Nanobody substitutions against a Haliotis CB1 receptor-interacting protein 1-like target

A phenylalanine on a strand of the target stands out in a site otherwise rich in polar and charged residues. The target is the CB1 cannabinoid receptor-interacting protein 1-like from the abalone Haliotis, possibly a single domain of it, and the binder is a nanobody. All structures and binding outcomes here are computed rather than measured.

Target sequence: MASNFKVFLAFTKQPKDEPVYQKQDGQRFSVCNTIKLNVNSTYTVSVVIRPQRTLLRLQIQGENLGLNQVKPERDDDDSCKYQASWVTVGFEQSKSAERKELPVVLEMSNGVYMKLALQCKFYPEEETQHCHWGQPLHNIEYECNVPDGCTYVDITSTKLL

Starting nanobody: QVQLQESGGGLVQPGGSLRLSCAASGRVLSSNSVSWFRQAPGKEREFVATAGVSPSLTFYADSVQGRFTVSRDNAKNTVYLQMNSLKPEDTAVYYCAILVRDLYAPAKFYWGQGTQVTVSS

In silico complex, binder last:
């Protein structure tokens, strides 16, 4: 199993499968951009791991999501692909200057785990004017390494695509 | 290249039923969500339903909830739209569409040619 791999994470808002949006905060966070989400909304969360590595559990804000493995379109696609449904019930609208940390945990085969802290802002249900202002966020690419003898994932690069 | 083909349209009386099919080559349908849209003359294309990769990722427009059902047959690389209790307001050209995601580029919609559904006495 490769010690270096990539993880791609994406959110799309249902039912029309629309991308979420992001804005650049220009701040000192490890991710300088803020992901914009609506409360009380349904999202499809997509995870792609390349080269192939099994994802066993996906947790967002402490909730384990039901994973669905998706077969790649091509036989030569060296990826594992997953989708899950996530509903933003129980989240409160963010205040104007407020940013919230959204913890995400990916548990992979062999006890390997990856912890993310996404910087987010939550908008009222069905609000689109501000929630869709900014750049579409199609994927987040994480370059990952598992150091010898460890079970945690070290994130060596993050790119918003 | 993704090529989608709808079939199963036709003329039906109010209260009747039709089943639309959306077929594609390869594994593109089994790997992606497939959505149905419709367009009546003089109106904008509107969302009808999505058949996600699993039943938990299935969505319907309010106007068809309870009357229409999407399903998949991955062995045949086909998605179906079962339309029951049809109304004249359901008259439209029905399109299947797929949003194919790319890791490094924006996702791209692929559309079928459409199939006419007419609900009339």
């Amino acid at each position: 199993m490769a010690s270096n791999f990539k993880v791609f994470l994406a959110f799309t808002k249902q039912p029309k499968d629309e991308p979420v949006y992001q804005k650049q905060d220009g701040q000192r966070f490890s991710v300088c951009n803020t992901i914009k989400l609506n409360v009380n909304s349904t999202y499809t969360v997509s995870v792609v791991i390349r080269p192939q590595r099994t994802l066993l559990r996906l947790q967002i804000q402490g909730e384990n999501l039901g994973l669905n493995q998706v077969k790649p379109e091509r036989d030569d696609d060296d990826s594992c692909k997953y989708q899950a449904s996530w509903v933003t019930v129980g989240f409160e609208q963010s205040k104007s200057a407020e940013r919230k940390e959204l913890p995400v945990v990916l548990e992979m085969s062999n006890g390997v785990y990856m912890k993310l802290a996404l910087q987010c802002k939550f908008y009222p249900e069905e609000e689109t004017q501000h929630c869709h202002w900014g750049q579409p966020l199609h994927n987040i690419e994480y370059e990952c390494n598992v150091p010898d003898g460890c079970t945690y994932v070290d994130i060596t690069s993050t790119k918003l695509l | 290249q993704v090529q989608l083909q709808e079939s199963g349209g036709g003329l039906v009386q109010p209260g009747g039923s039709l089943r639309l099919s959306c077929a594609a080559s390869g594994r593109v349908l089994s790997s992606n969500s497939v959505s149905w849209f419709r367009q009546a003359p003089g109106k904008e294309r509107e969302f009808v339903a999505t058949a996600g990769v699993s039943p938990s990722l299935t969505f319907y427009a309010d106007s068809v909830q309870g009357r229409f059902t999407v399903s998949r047959d991955n062995a045949k690389n086909t998605v179906y739209l079962q339309m029951n209790s049809l109304k004249p307001e359901d008259t439209a050209v029905y399109y299947c569409a797929i949003l194919v995601r790319d890791l490094y580029a924006p996702a791209k919609f692929y559309w079928g040619q459409g199939t006419q559904v007419t609900v009339s006495s």

Numbering is sequential along each chain, not by an antibody scheme. Each trial alters the reference, meaning the best design so far, and is compared with it.

Trial 1 changes the binder's Leu57 to Val in CDR2, where the leucine rests against target Ser85. The predicted association is strongly disfavored relative to the reference. No reliable pose emerges, so new contacts cannot be read. The shorter, beta-branched valine may fail to reach the target strand.

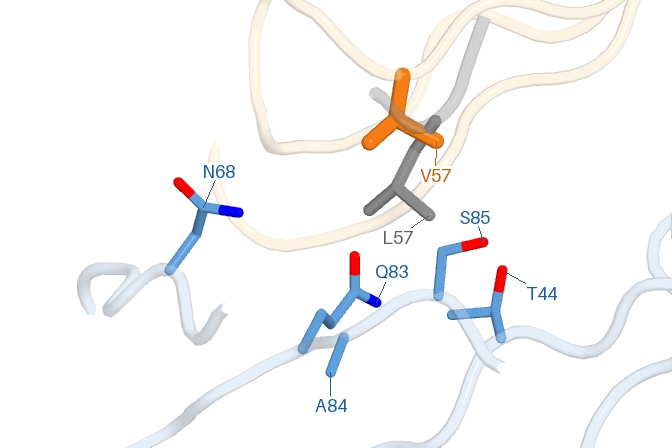
Leu57 to Val near target Thr44, Gln83 and Ser85, with the old side chain gray, the new one orange and target residues blue. Each close-up shows one of several predicted models, with close polar atoms joined by dashes; the text goes by what most predictions agree on, which may be fewer bonds.

Trial 2 changes Tyr104 to Phe in CDR3. The tyrosine hydrogen bonds to target Lys6 and Glu141 and packs against Phe8, Glu141 and Leu161. The binder is predicted to bind far less tightly, and its placement is uncertain. Only the hydroxyl is removed, which suggests that this partly charged patch needs a polar tip on the ring.

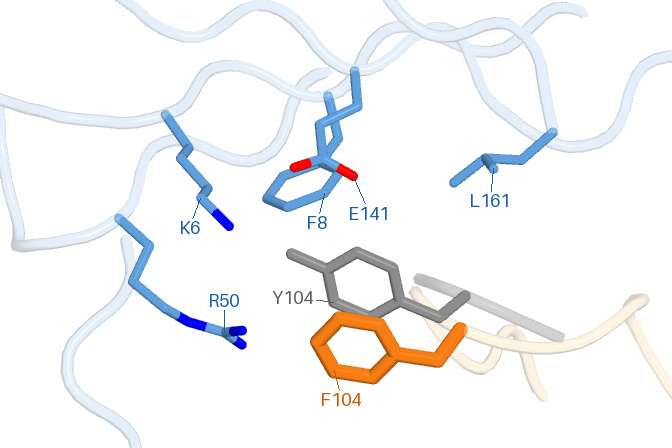
Tyr104 to Phe, with target Lys6, Phe8, Glu141 and Leu161.

Trial 3 changes Leu99 to Asn in CDR3, where the leucine lies against target Asp17. The complex is expected to be more stable, and this variant becomes the reference. Asn99 hydrogen bonds to both the side chain and backbone of Asp17, and an amide plausibly suits a carboxylate better than a hydrocarbon does. Binder Thr50 and Asp102 gain hydrogen bonds to target Pro15 and Asn139, respectively, while Phe59 loses contact with Pro15.

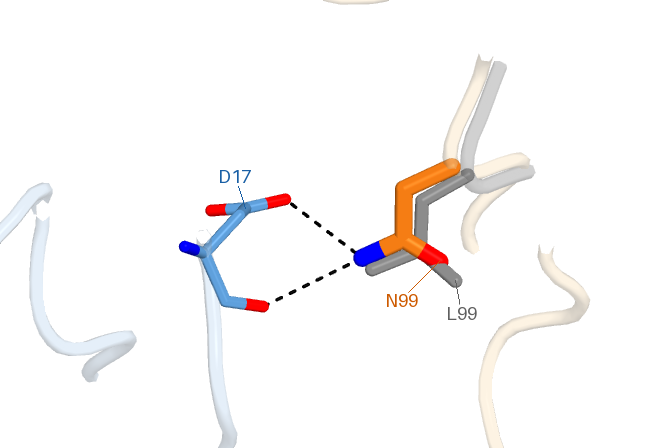
Leu99 to Asn beside target Asp17.

Trial 4 combines Ser31 to Lys in CDR1 with Pro106 to Lys in CDR3. The serine bonds to the backbone of target Lys71 and touches Glu73, and the proline packs against His138. The pair sharply lowers predicted affinity and leaves no dependable pose. Crowding near Lys71 or loss of the proline's rigidity could be responsible, but the two effects cannot be separated.

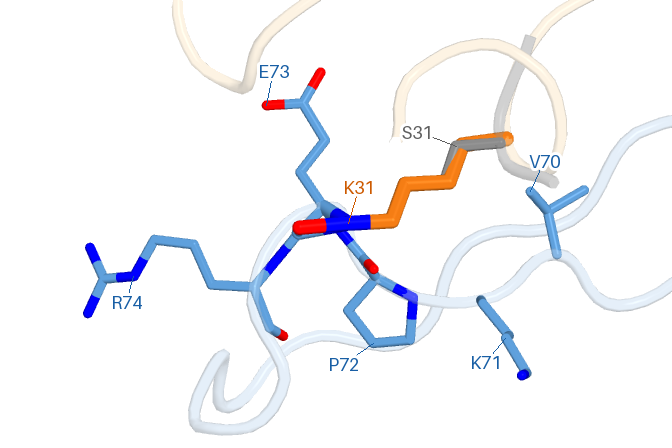
Ser31 to Lys beside the target loop from Val70 to Arg74.

Trial 5 pairs Asp102 to Asn with Tyr104 to Thr, both in CDR3. The aspartate's backbone bonds to target Asn139, and the tyrosine contacts Lys6, Phe8, Glu141 and Leu161. The modelled association is heavily disfavored, with no settled binding geometry. Threonine keeps a hydroxyl but lacks the ring and its reach, an explanation consistent with trial 2, although Asn102 may also contribute.

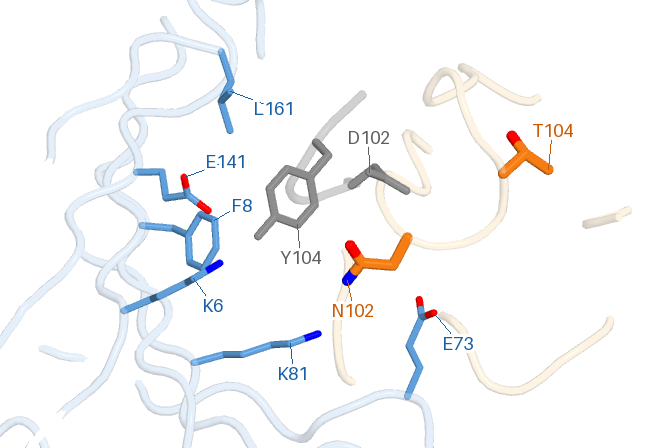
Tyr104 to Thr and Asp102 to Asn, overlaid on the earlier design's pose, with target Lys6, Phe8, Glu73, Lys81, Glu141 and Leu161.

Trial 6 changes Ala107 to Phe in CDR3, where the alanine only grazes target His138. The binder is predicted to bind much less tightly. Phe107 packs against Thr12 and His138 and makes a backbone hydrogen bond to His138, while binder Asp102 loses its bond to Asn139. The ring may displace the loop, though the contacts do not account for so large a drop.

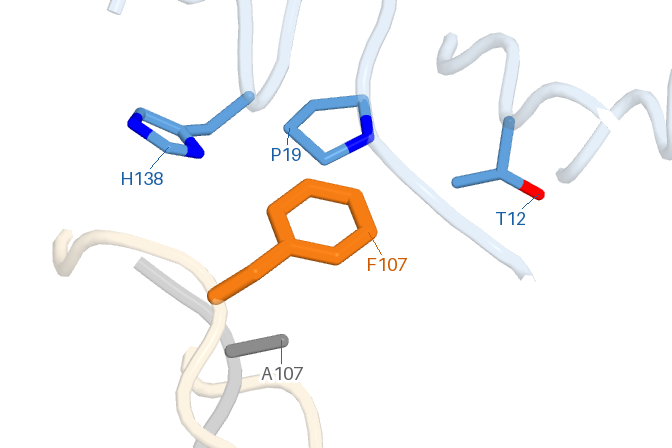
Ala107 to Phe, with target Thr12, Pro19 and His138.

Trial 7 combines Leu57 to Gly with Pro106 to Ala, replacing the side chains that touch target Ser85 and His138. The complex is expected to be far less stable, and the binder cannot be placed with confidence. Both substitutions remove packing surface and loosen a loop, so either could be the cause.

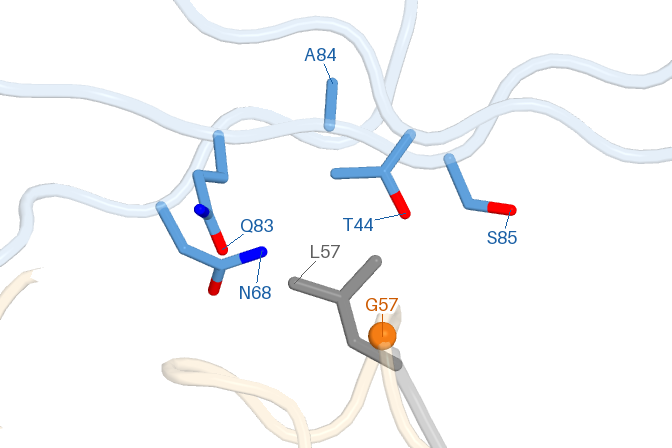
Leu57 to Gly, with target Thr44, Asn68, Gln83 and Ser85.

Trial 8 pairs Val28 to Thr in CDR1 with Phe109 to Arg in CDR3. The old residues make only marginal contact with target Glu73 and Lys16, respectively. The pair raises predicted affinity, and both join Asn99 in the reference. Thr28 packs against Glu73 and bonds to it through its own backbone, while Arg109 bonds to the backbone of Lys16.

Elsewhere, binder Arg27 shifts its salt bridge from target Asp75 to Glu73, Ser33 bonds to Asp17 and Phe59 regains Pro15. The Asp102 bond to Asn139 and the Tyr104 bond to Glu141 are lost. Polar residues probably suit these charged stretches of the target better, but neither substitution can be credited alone.

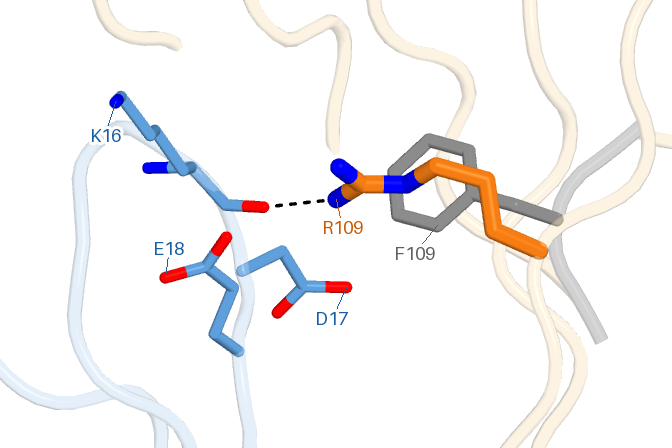
Phe109 to Arg, with target Lys16, Asp17 and Glu18.

Trial 9 changes Val53 to Lys in CDR2, where the valine packs against target Val70. The predicted association is strongly disfavored. Lys53 still touches Val70, and binder Tyr104 even recovers contacts with Glu141 and Leu161. The likely cost is an unpaired charge against a hydrophobic side chain.

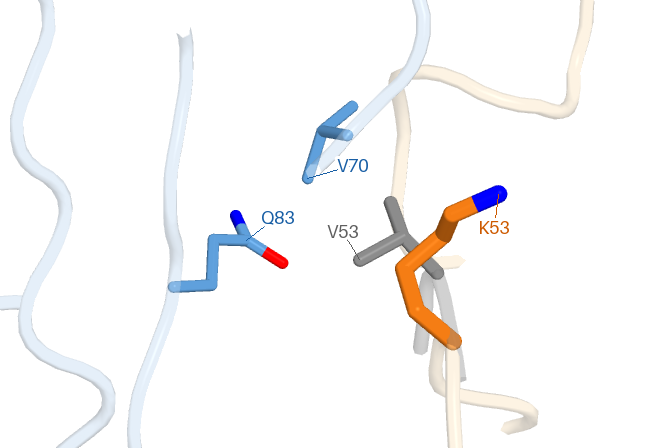
Val53 to Lys, with target Val70 and Gln83.

Trial 10 changes Ser33 to Leu in CDR1, where the serine hydrogen bonds to target Asp17. The binder is predicted to bind less tightly. Leu33 only brushes Gln14, Asp17, Thr44 and Gln83. Binder Asn99 and Arg101 pick up bonds to Asp17, but CDR2 loses contacts with Asn68 and Gln83. A bulky nonpolar group seems to fit poorly in these polar surroundings.

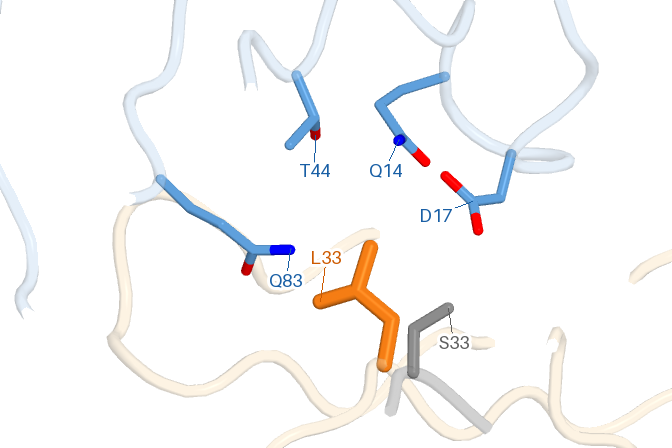
Ser33 to Leu among target Gln14, Asp17, Thr44 and Gln83.

Trial 11 changes Ser54 to Arg in CDR2, where the serine both touches and hydrogen bonds to target Asn68. The complex is expected to be much less stable. Arg54 still lies against Asn68 but bonds to the backbone of Gln69 instead, and binder Thr28 loses its bond to Glu73. The long side chain may push this target loop out of register with the binder.

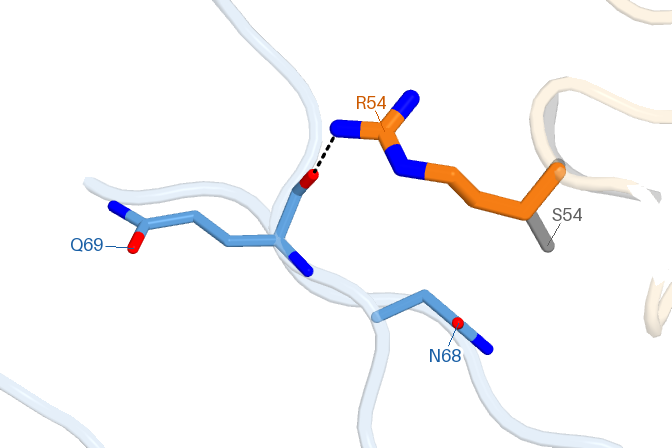
Ser54 to Arg, with target Asn68 and Gln69.

Trial 12 changes Ala107 to Phe again, on a reference in which the alanine's backbone now bonds to target His138. The substitution raises predicted affinity and is carried forward. Phe107 keeps that bond and packs against Glu18 and Pro19, while binder Tyr104 regains Glu141 and Leu161. The ring has different partners than in trial 6, and the two backgrounds differ only by Thr28 and Arg109. Replacing the nearby Phe109 may have opened room for it against Pro19.

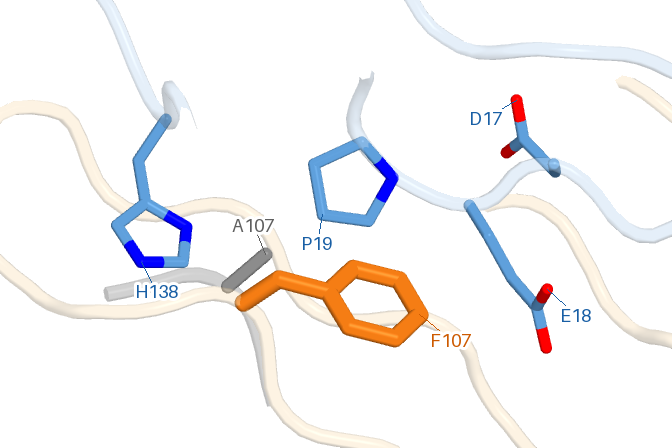
Ala107 to Phe, with target Asp17, Glu18, Pro19 and His138.

Trial 13 changes Asn32 to Thr in CDR1, where the asparagine has only slight contact with target Glu73. The modelled association is disfavored relative to the reference. Thr32 makes no lasting contact, binder Ser31 loses Lys71 and Glu73, and Arg101 loses its bond to the His138 backbone. Asn32 may therefore serve mainly to position its neighbors.

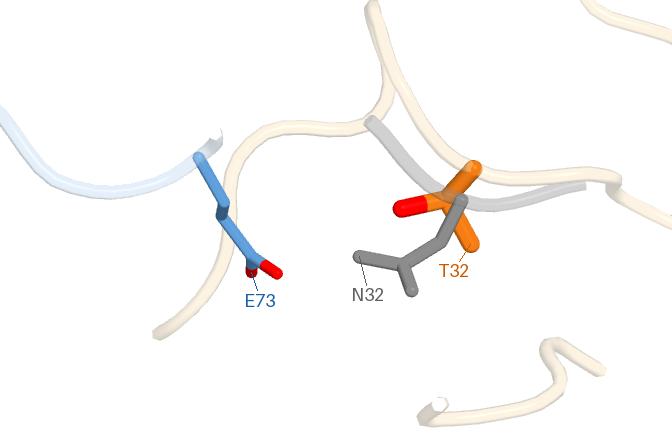
Asn32 to Thr near target Glu73.

Trial 14 combines Arg101 to Tyr with Leu103 to Trp in CDR3. The arginine touches target Thr12 and bonds to the His138 backbone, while the leucine packs against Phe8 and Val48 and bonds through its backbone to Asn139. The binder is predicted to bind far less tightly. Tyr101 touches Thr12 and Pro19 but lacks the His138 bond, and Trp103 keeps the leucine's contacts and adds Arg50. Binder Thr28 loses Glu73 and Tyr104 loses Leu161, suggesting that the added bulk shifts the binder, though neither substitution is isolated.

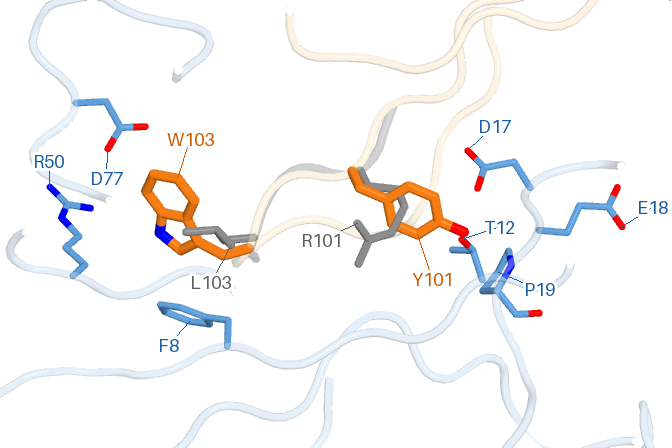
Leu103 to Trp and Arg101 to Tyr, with target Phe8, Thr12, Pro19 and Arg50.

Trial 15 changes Ser35 to Arg at the end of CDR1, where the serine scarcely reaches target Lys16. The complex is expected to be far less stable. Arg35 bonds to Gln14 and the Pro15 backbone, packs against Lys16 and Asp17, and forms a salt bridge with Asp17. Binder Asn32 and Asn99 also gain bonds, but Ser33 loses Asp17 and Thr28 loses Glu73. Fitting a large charged group into a tight space may cost more than the new bonds return.

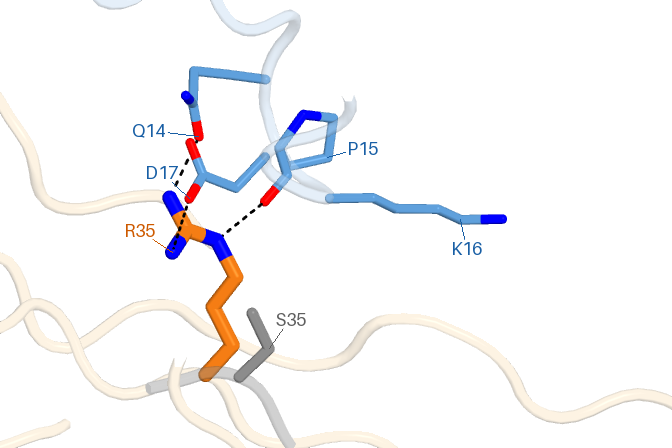
Ser35 to Arg, with target Gln14, Pro15, Lys16 and Asp17.

The best design overall is that of trial 12, carrying Val28 to Thr, Leu99 to Asn, Ala107 to Phe and Phe109 to Arg. It is predicted to bind far better than the starting nanobody, with a confidently modelled interface.

Final nanobody: QVQLQESGGGLVQPGGSLRLSCAASGRTLSSNSVSWFRQAPGKEREFVATAGVSPSLTFYADSVQGRFTVSRDNAKNTVYLQMNSLKPEDTAVYYCAINVRDLYAPFKRYWGQGTQVTVSS

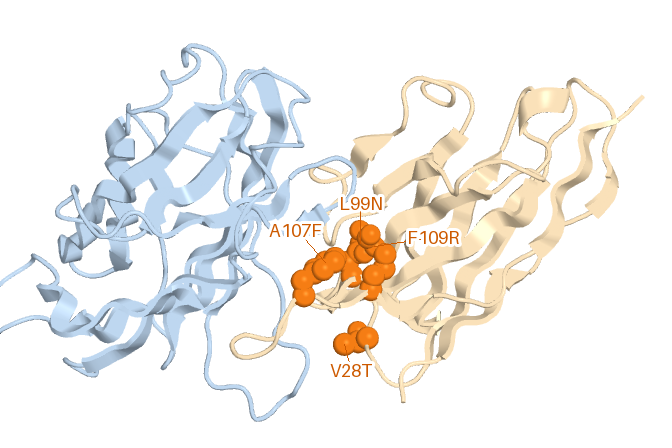
The final complex, with the target pale blue, the binder pale orange and the side chains that differ from the start as orange spheres.

The predictions favor a CDR3 that covers target Phe8 with Leu103 and Tyr104, the tyrosine also bonding to Lys6 and Glu141. Binder Arg101, Pro106 and Phe107 hold His138, although the first two are tested only in paired substitutions. Phe107 is favored when Thr28 and Arg109 are present and its ring reaches Pro19.

Along target Lys16 to Glu18, the models prefer polar binder residues: Ser33 bonds to Asp17, Arg109 forms a salt bridge with Glu18, and Asn99 is favored even though its bonds to Asp17 do not persist in the final model. Binder Phe47 and Phe59 pack against neighboring Pro15. The target loop from Asn68 to Glu73 is best met by small polar side chains at binder positions 28, 31 and 54, supported by Arg27 and Asn32, with nonpolar Val53 against Val70 and Leu57 against nearby Ser85.

The predictions argue against shortening Leu57, removing the Tyr104 hydroxyl, enlarging Ser33 to leucine, and placing long, positively charged side chains at positions 35, 53 or 54, even where they add contacts.